User: The surface this nanobody is to cover is a mostly helical face of a bacterial phosphoribosyl-ATP diphosphatase, where charged side chains mix with hydrophobic ones.
The target is: MTNFEKVRLFMKTYGQEVKDKAGFSDAKTNKLRIDLIKEELEELTEAMQDENLLEVADALTDILYVTYGAGHAFGIDLDKCFEEVQNSNMSKLGEDGKPIYNEAGKVMKGPNYFKPDLSKYLN
The starting nanobody is: EVQLLESGGGLVQPGGSLRLSCAASGFKRRNYFMSWVRQAPGKGPEWVSGIFWKSGETYYADSVKGRFTISRDNSKNTLYLQMNSLRAEDTAVYYCARTRPMLFFFIFDYRGQGTLVTVSS

Predicted complex (target, then binder):
Amino acid sequence: MTNFEKVRLFMKTYGQEVKDKAGFSDAKTNKLRIDLIKEELEELTEAMQDENLLEVADALTDILYVTYGAGHAFGIDLDKCFEEVQNSNMSKLGEDGKPIYNEAGKVMKGPNYFKPDLSKYLN
Amino acid sequence: EVQLLESGGGLVQPGGSLRLSCAASGFKRRNYFMSWVRQAPGKGPEWVSGIFWKSGETYYADSVKGRFTISRDNSKNTLYLQMNSLRAEDTAVYYCARTRPMLFFFIFDYRGQGTLVTVSS
């Protein structure tokens, strides 16, 4: 089971809304999902300021958990979306399979680059 | 260690009001979601209301919306539940809890011992 699938199981077990088709939820759920991510980002910020690596790990993991939760609440398959974005990012490579850099050290788009298309996963 | 102590419960007539308090201590992080949860005799727990401690954003179950108000006082480290227009079906033990919002139905990191509210003629 992927982390996204584990979060789905958790949400179903505890009676939280899981959508099978992409779409926004009601206003209360939409606001709650935003506020969850905001709160975990603040937790990460505090943990970083405290230089507490254990709390950083907890906060980063909680950010993943609530982000996957938002994906299920809106019916967005984040496993498929992540794979599409990953394939796009890795398509920046040159024909020799290596990154291409300009003189400023910026990674440039190779000849086989494609933009991610997430619309095909929002049916 | 984290401690949550509820108070303010009691016997009240229908239509009456009560204010519950929850004294919180021992929390290392100040960024919590705090909840009131109630359990009526012979029933499972019911989430009543919640508040993000830092931002102050509040949430209510439909059964209490417009009648109950959750609040907190950072200087006293205290959570409140103002209950107005009380009904017999509000009779329950009320618990103050630290929860994750995704878990607010059944799983609490920490919960107090509860305070009994009885609404009866």
């Amino acid at each position: 089971m992927t982390n996204f699938e584990k979060v789905r199981l958790f949400m179903k077990t505890y009676g939280q809304e899981v959508k099978d088709k992409a779409g926004f939820s009601d206003a209360k759920t939409n606001k709650l999902r935003i506020d969850l991510i905001k709160e975990e980002l603040e937790e990460l910020t505090e943990a970083m300021q405290d230089e507490n690596l254990l709390e950083v790990a907890d906060a980063l993991t909680d950010i993943l958990y609530v982000t996957y939760g938002a994906g299920h609440a809106f019916g967005i398959d984040l496993d498929k979306c992540f794979e599409e974005v990953q394939n796009s990012n890795m398509s920046k490579l040159g024909e020799d399979g290596k990154p291409i850099y300009n003189e400023a050290g910026k990674v440039m788009k190779g000849p086989n680059y494609f933009k991610p298309d997430l619309s095909k996963y929002l049916n | 260690e984290v401690q949550l102590l509820e108070s303010g419960g009691g016997l009240v007539q229908p239509g009456g009001s009560l204010r519950l308090s929850c004294a919180a201590s021992g929390f290392k992080r100040r960024n919590y979601f705090m909840s009131w949860v109630r359990q009526a005799p012979g029933k499972g727990p019911e989430w009543v209301s919640g508040i993000f401690w830092k931002s102050g954003e509040t949430y209510y179950a439909d059964s209490v919306k417009g009648r109950f108000t959750i609040s907190r006082d950072n200087s006293k480290n205290t959570l409140y539940l103002q209950m107005n227009s009380l009904r017999a079906e509000d009779t329950a033990v009320y618990y103050c809890a630290r929860t994750r919002p995704m878990l607010f139905f059944f799983i609490f990191d920490y919960r107090g011992q509860g305070t009994l509210v009885t609404v009866s003629s």
How should I read the outcomes?

Expert: Every structure and outcome here is computed, and none is confirmed by experiment. Each mutant is built on the current lead and compared with it. Residues are numbered sequentially along each chain, not by an antibody scheme.

User: What would you expect M102T with L103W to do to binding strength, if anything?

Expert: Probably nothing, as predicted binding is about the same. Both changes lie in CDR3, the third binding loop. Neither design is placed reliably on the target, so there are no contacts to compare.

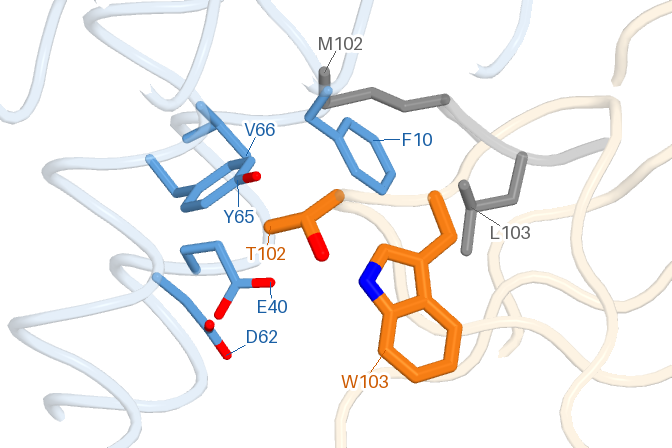
M102T and L103W are shown with target Phe10, Asp62 and Tyr65, with old side chains gray, new ones orange and target residues blue. Here and below, any dashes link polar atoms that lie close in one sampled model; only those that persist from model to model count as bonds in the text.

User: M102L would impair recognition of the target. True?

Expert: Not true; predicted recognition stays steady. Branched leucine keeps this CDR3 position hydrophobic, and the nanobody's placement remains uncertain.

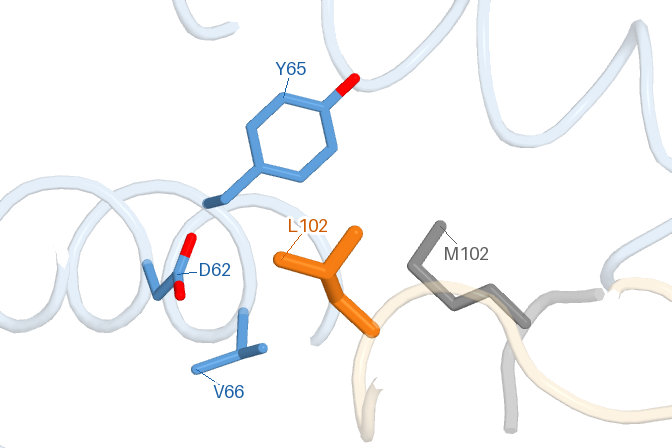
M102L is shown with target Asp62, Tyr65 and Val66.

User: If M102Y were the only difference from the current lead, would binding remain the same?

Expert: Yes, it is predicted to stay about the same. An aromatic ring here does not settle the placement either, and the starting design remains the current lead.

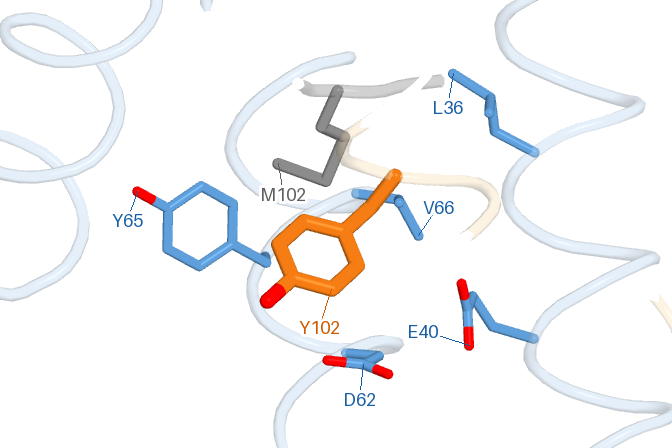
M102Y is shown with target Leu36, Asp62 and Tyr65.

User: How is binding affected by F52Y, L103F and I107T together?

Expert: Negatively, in the prediction. This mutant adds a hydroxyl in CDR2, and a ring and a small polar residue in CDR3. Without a dependable structure, contacts cannot explain the loss.

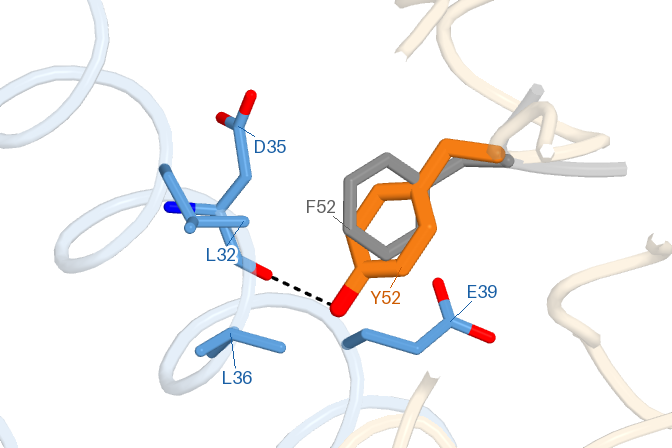
F52Y is shown with target Leu32, Asp35, Leu36 and Glu39.

User: Does R100P favor or disfavor binding?

Expert: It is predicted to do neither. Proline removes a positive charge and restricts the CDR3 backbone, but the nanobody still has no clear position on the target.

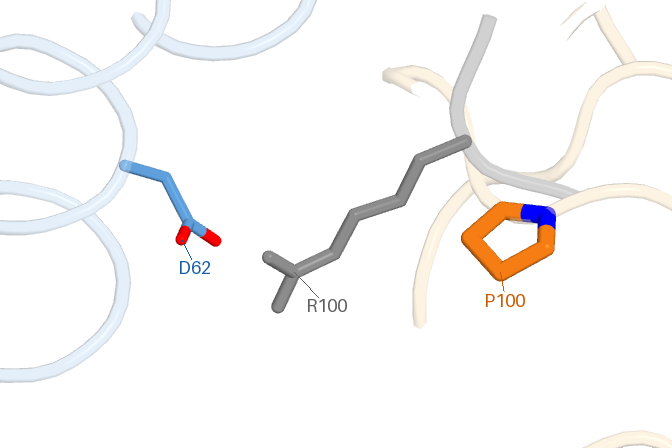
R100P is shown with target Asp62.

User: What would you expect from L103F alone?

Expert: Stronger predicted binding, and this mutant becomes the current lead. The nanobody now has a well-defined placement, with its CDR3 Phe103 against target Phe10 and Tyr14. A ring plausibly fits this aromatic patch better than leucine does. The earlier loss with L103F therefore seems to come from F52Y, I107T or their combination with it.

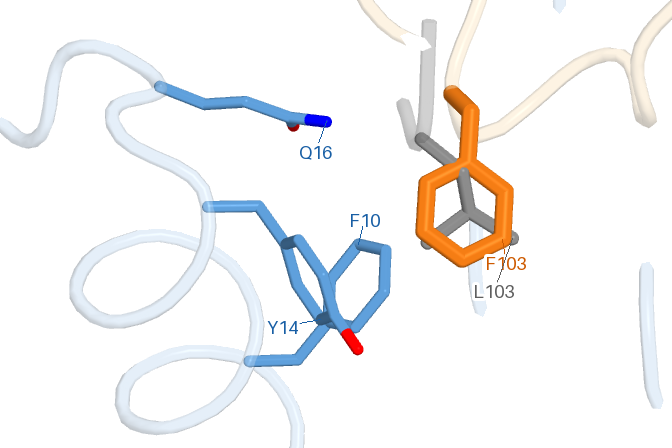
L103F is shown with target Phe10, Tyr14 and Gln16.

User: Combining F52N, S55N and E57W would impair recognition. True?

Expert: True, predicted recognition is severely impaired. In the current lead's CDR2, Phe52 rests on target Leu32, Asp35, Leu36 and Glu39, and Ser55 hydrogen-bonds to target Glu39. Binder Glu57 forms salt bridges with target Lys31 and Lys38, though it lies near the like-charged Asp35. With all three replaced, the placement becomes uncertain, and no single change can be blamed.

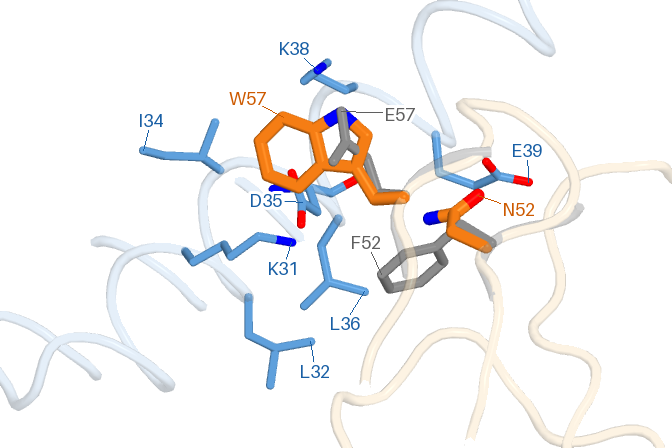
E57W and F52N are shown with target Lys31, Leu32, Asp35 and Lys38.

User: With F52M as the only difference, would binding remain the same?

Expert: No, it is predicted to decrease, and the placement is again unreliable. Methionine is hydrophobic too, so the surface around target Leu32 and Leu36 seems to need phenylalanine's flat, rigid shape as well as its oiliness.

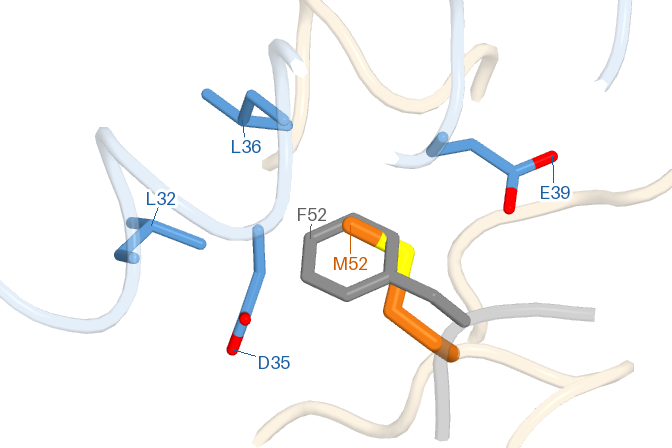
F52M is shown with target Leu32, Asp35, Leu36 and Glu39.

User: How is binding affected by R29F?

Expert: Negatively, as modelled. Arg29 in CDR1 forms salt bridges with target Glu43, Asp50 and Glu55, whereas phenylalanine finds no lasting contact. Elsewhere, binder Trp53 gains contacts with target Glu39 and Glu43, while binder Tyr59 and Met102 lose some packing. This acidic patch apparently prefers a positive partner.

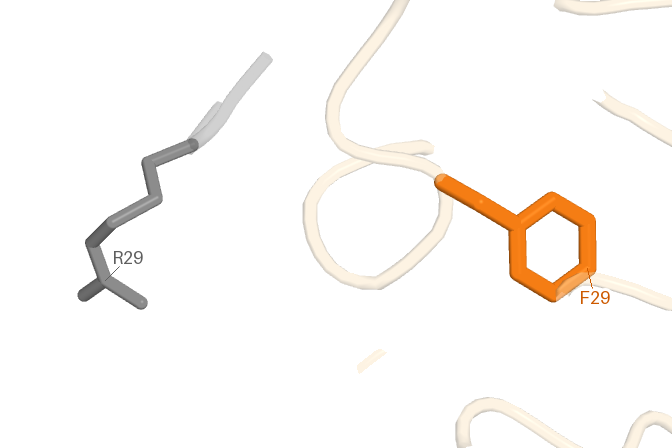
R29F is shown with no target residue close enough to draw.

User: Comment on whether F52I, S55L and R100W together favor or disfavor binding.

Expert: They strongly disfavor predicted binding and leave no trustworthy placement. The binder gives up its Phe52 ring, the Ser55 hydroxyl that bonds to target Glu39, and the salt bridge from Arg100 to target Asp62. Hydrophobic replacements cannot reproduce those polar links, though each change's share is unknown.

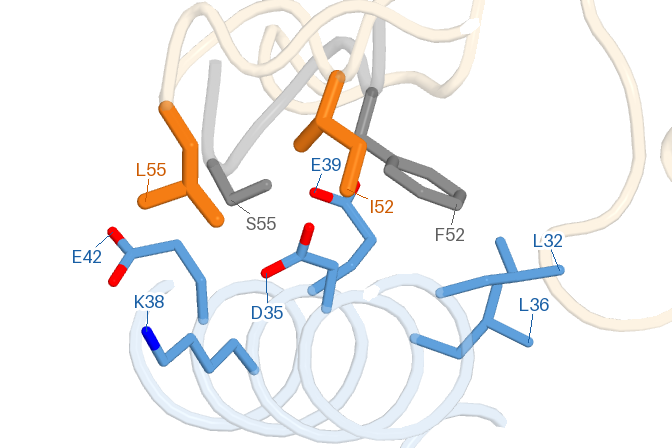
F52I and S55L are shown with target Leu32, Leu36, Lys38 and Glu39.

User: What would you expect Y32H, F52I and M102H to do?

Expert: Weaken predicted binding greatly. Tyr32 in CDR1 only grazes target Glu39, but binder Met102 lies against target Asp62 and Tyr65 and has a backbone hydrogen bond with Gln16. The mutant cannot be placed reliably. Losing binder Phe52 is a plausible cause, given F52M, but either histidine may contribute.

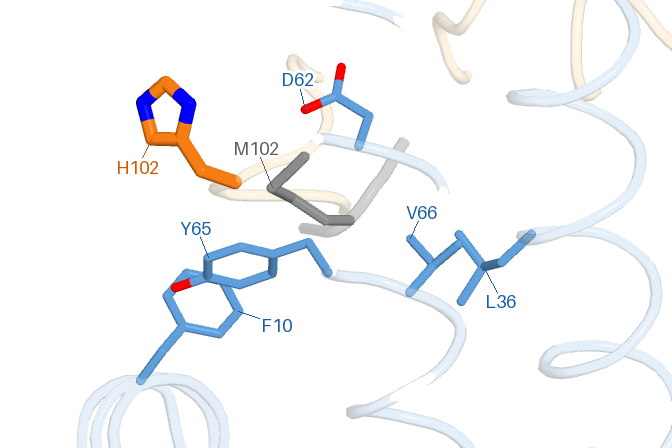
M102H is shown with target Phe10, Asp62 and Tyr65.

User: N31S with S55T would impair recognition. True?

Expert: Not true; predicted recognition improves, and both changes join the current lead. In CDR1, Asn31 hydrogen-bonds to target Glu39 and touches Glu43, while the smaller serine sits against Glu39. In CDR2, Thr55 keeps serine's hydrogen bonds to target Glu39 and adds packing against Lys38 and Glu39, plausibly through its extra methyl group. Binder Phe106 also reaches target Gln16, while binder Tyr59 leaves target Lys31. Either change could be responsible for the gain.

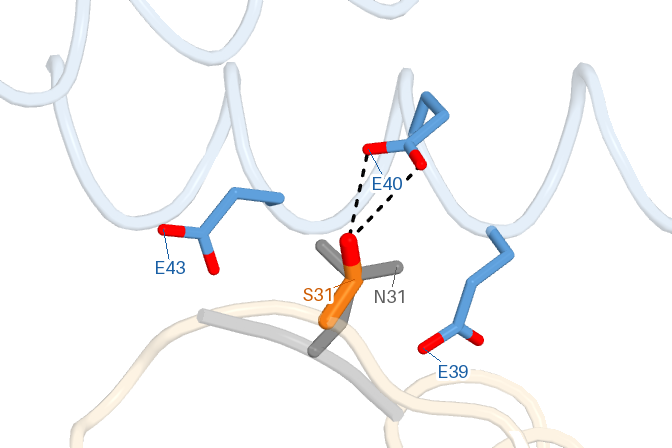
N31S is shown with target Glu39, Glu40 and Glu43.

User: If R30K, S31V and R100K were the only differences, would binding remain the same?

Expert: No, it is predicted to fall sharply. Binder position 30 has no stable contact before or after, and Lys100 keeps the salt bridge to target Asp62 while adding one to Asp58. However, binder Val31 only brushes target Glu39 and Glu43, and binder Lys54 loses contacts with Glu39 and Glu46. Branched valine may fit poorly where serine sits, but this mutant does not isolate it.

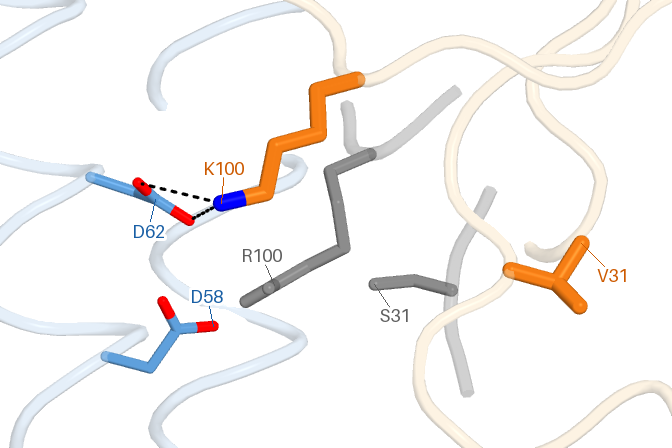
S31V and R100K are shown with target Asp58 and Asp62.

User: How is binding affected by Y59H?

Expert: Positively, by prediction, so the change is kept. His59 in CDR2 retains tyrosine's packing against target Leu32 and Asp35 and its hydrogen bond to Asp35, and it also touches Lys31. The smaller ring may let its neighbors settle closer: binder Thr58 gains a backbone hydrogen bond to target Lys31, binder Glu57 a salt bridge to target Lys38, and the binder's framework Asp62 one to target Lys28.

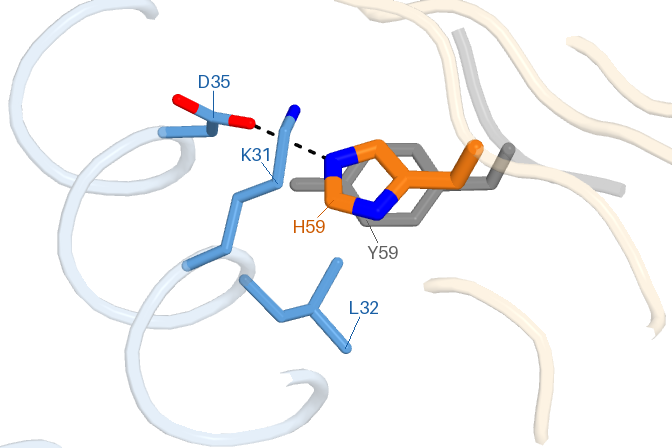
Y59H is shown with target Lys31, Leu32 and Asp35.

User: Does F52Y with F104V favor or disfavor binding?

Expert: It heavily disfavors computed binding, and the placement turns uncertain. In the current lead, Phe104 of CDR3 covers target Gln16, Leu32, Arg33 and Leu36, sharing both leucines with binder Phe52. Valine may leave a gap, and tyrosine's hydroxyl may be hard to accommodate, but the two effects cannot be separated.

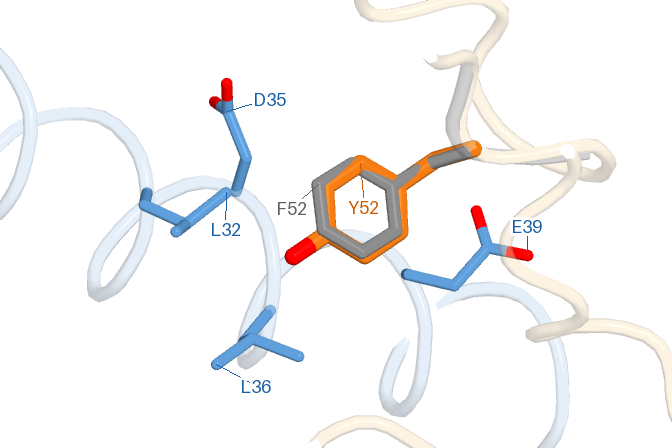
F52Y is shown with target Leu32, Asp35, Leu36 and Glu39.

User: What would you expect H59Y with R100P to do?

Expert: Probably weaken binding, according to the prediction. Binder Tyr59 touches the same residues as histidine, but the salt bridges to target Lys38 and Lys28 disappear. Binder Pro100 cannot pair with target Asp62, and the adjacent Pro101 leaves target Glu40. Undoing Y59H could explain the loss by itself, so proline's cost remains unclear.

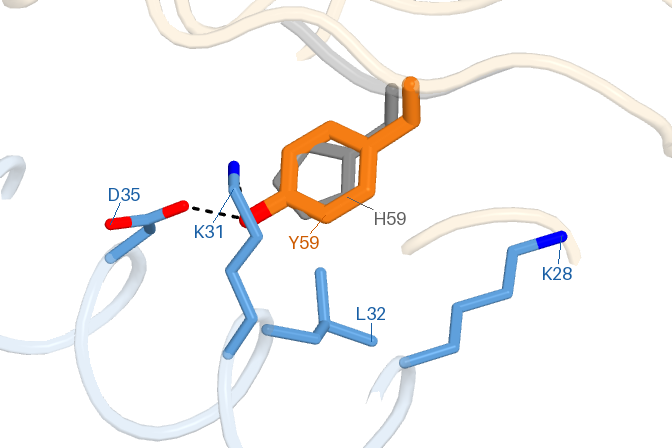
H59Y is shown with target Lys28, Lys31, Leu32 and Asp35.

User: R30K, E57S and I107A together would impair recognition. True?

Expert: Not true; modelled recognition improves, and all three are carried forward. Arg30 in CDR1 only skims target Glu43 and Asp58, whereas lysine forms salt bridges with Glu55 and Asp58. Binder Ser57 gives up the bridges to target Lys31 and Lys38 but still touches Asp35, presumably without glutamate's repulsion. Binder Ala107 touches target Tyr14 just as isoleucine does. No change earns the credit alone, and R30K makes no such bridges in the earlier mutant containing it.

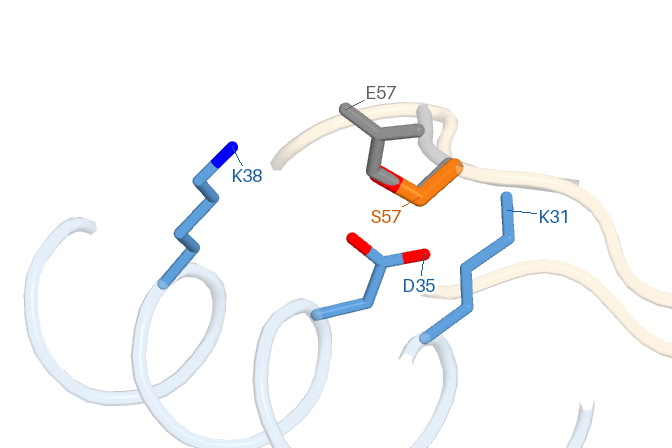
E57S is shown with target Lys31, Asp35 and Lys38.

User: Which design comes out best overall?

Expert: That last mutant, which carries R30K, N31S, S55T, E57S, Y59H, L103F and I107A. It is predicted to bind far better than the starting design, with a confidently modelled interface.
Its sequence is: EVQLLESGGGLVQPGGSLRLSCAASGFKRKSYFMSWVRQAPGKGPEWVSGIFWKTGSTHYADSVKGRFTISRDNSKNTLYLQMNSLRAEDTAVYYCARTRPMFFFFAFDYRGQGTLVTVSS

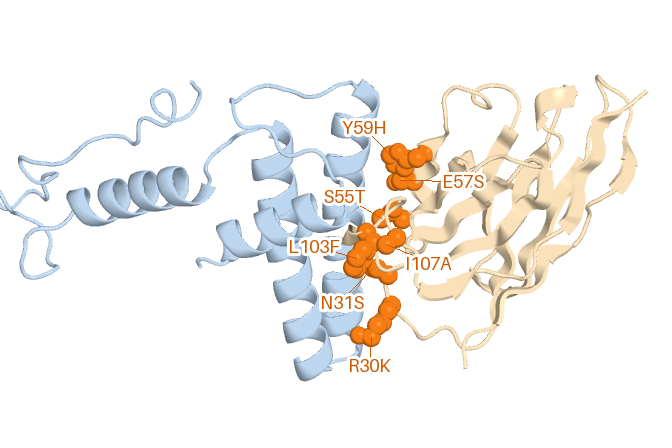
The whole final complex is shown with the target pale blue, the binder pale orange and side chains that differ from the start as orange spheres.

User: So what does this target want from a binder?

Expert: The predictions favor phenylalanines on its hydrophobic patches. Binder Phe103 meets target Phe10 and Tyr14, while binder Phe52 and Phe104 share target Leu32 and Leu36.

Around those rings, they favor compact polar side chains. In the final model, binder Ser31 and Thr55 hydrogen-bond to target Glu39, which also has backbone hydrogen bonds with binder Trp53 and Lys54. Binder His59 and Ser57 lie against target Asp35. Positive charges suit the other acidic sites, with binder Arg29 pairing with target Glu46 and Asp50, Lys30 with target Glu55 and Asp58, Lys54 with target Glu46, and Arg100 with target Asp62.

The predictions argue most clearly against replacing binder Phe52, since every mutant that does so fares worse, and against trading binder Arg29 for a hydrophobic ring. Valine at binder position 31 or 104 and leucine or asparagine at 55 also look unfavorable, though that evidence comes only from combined changes.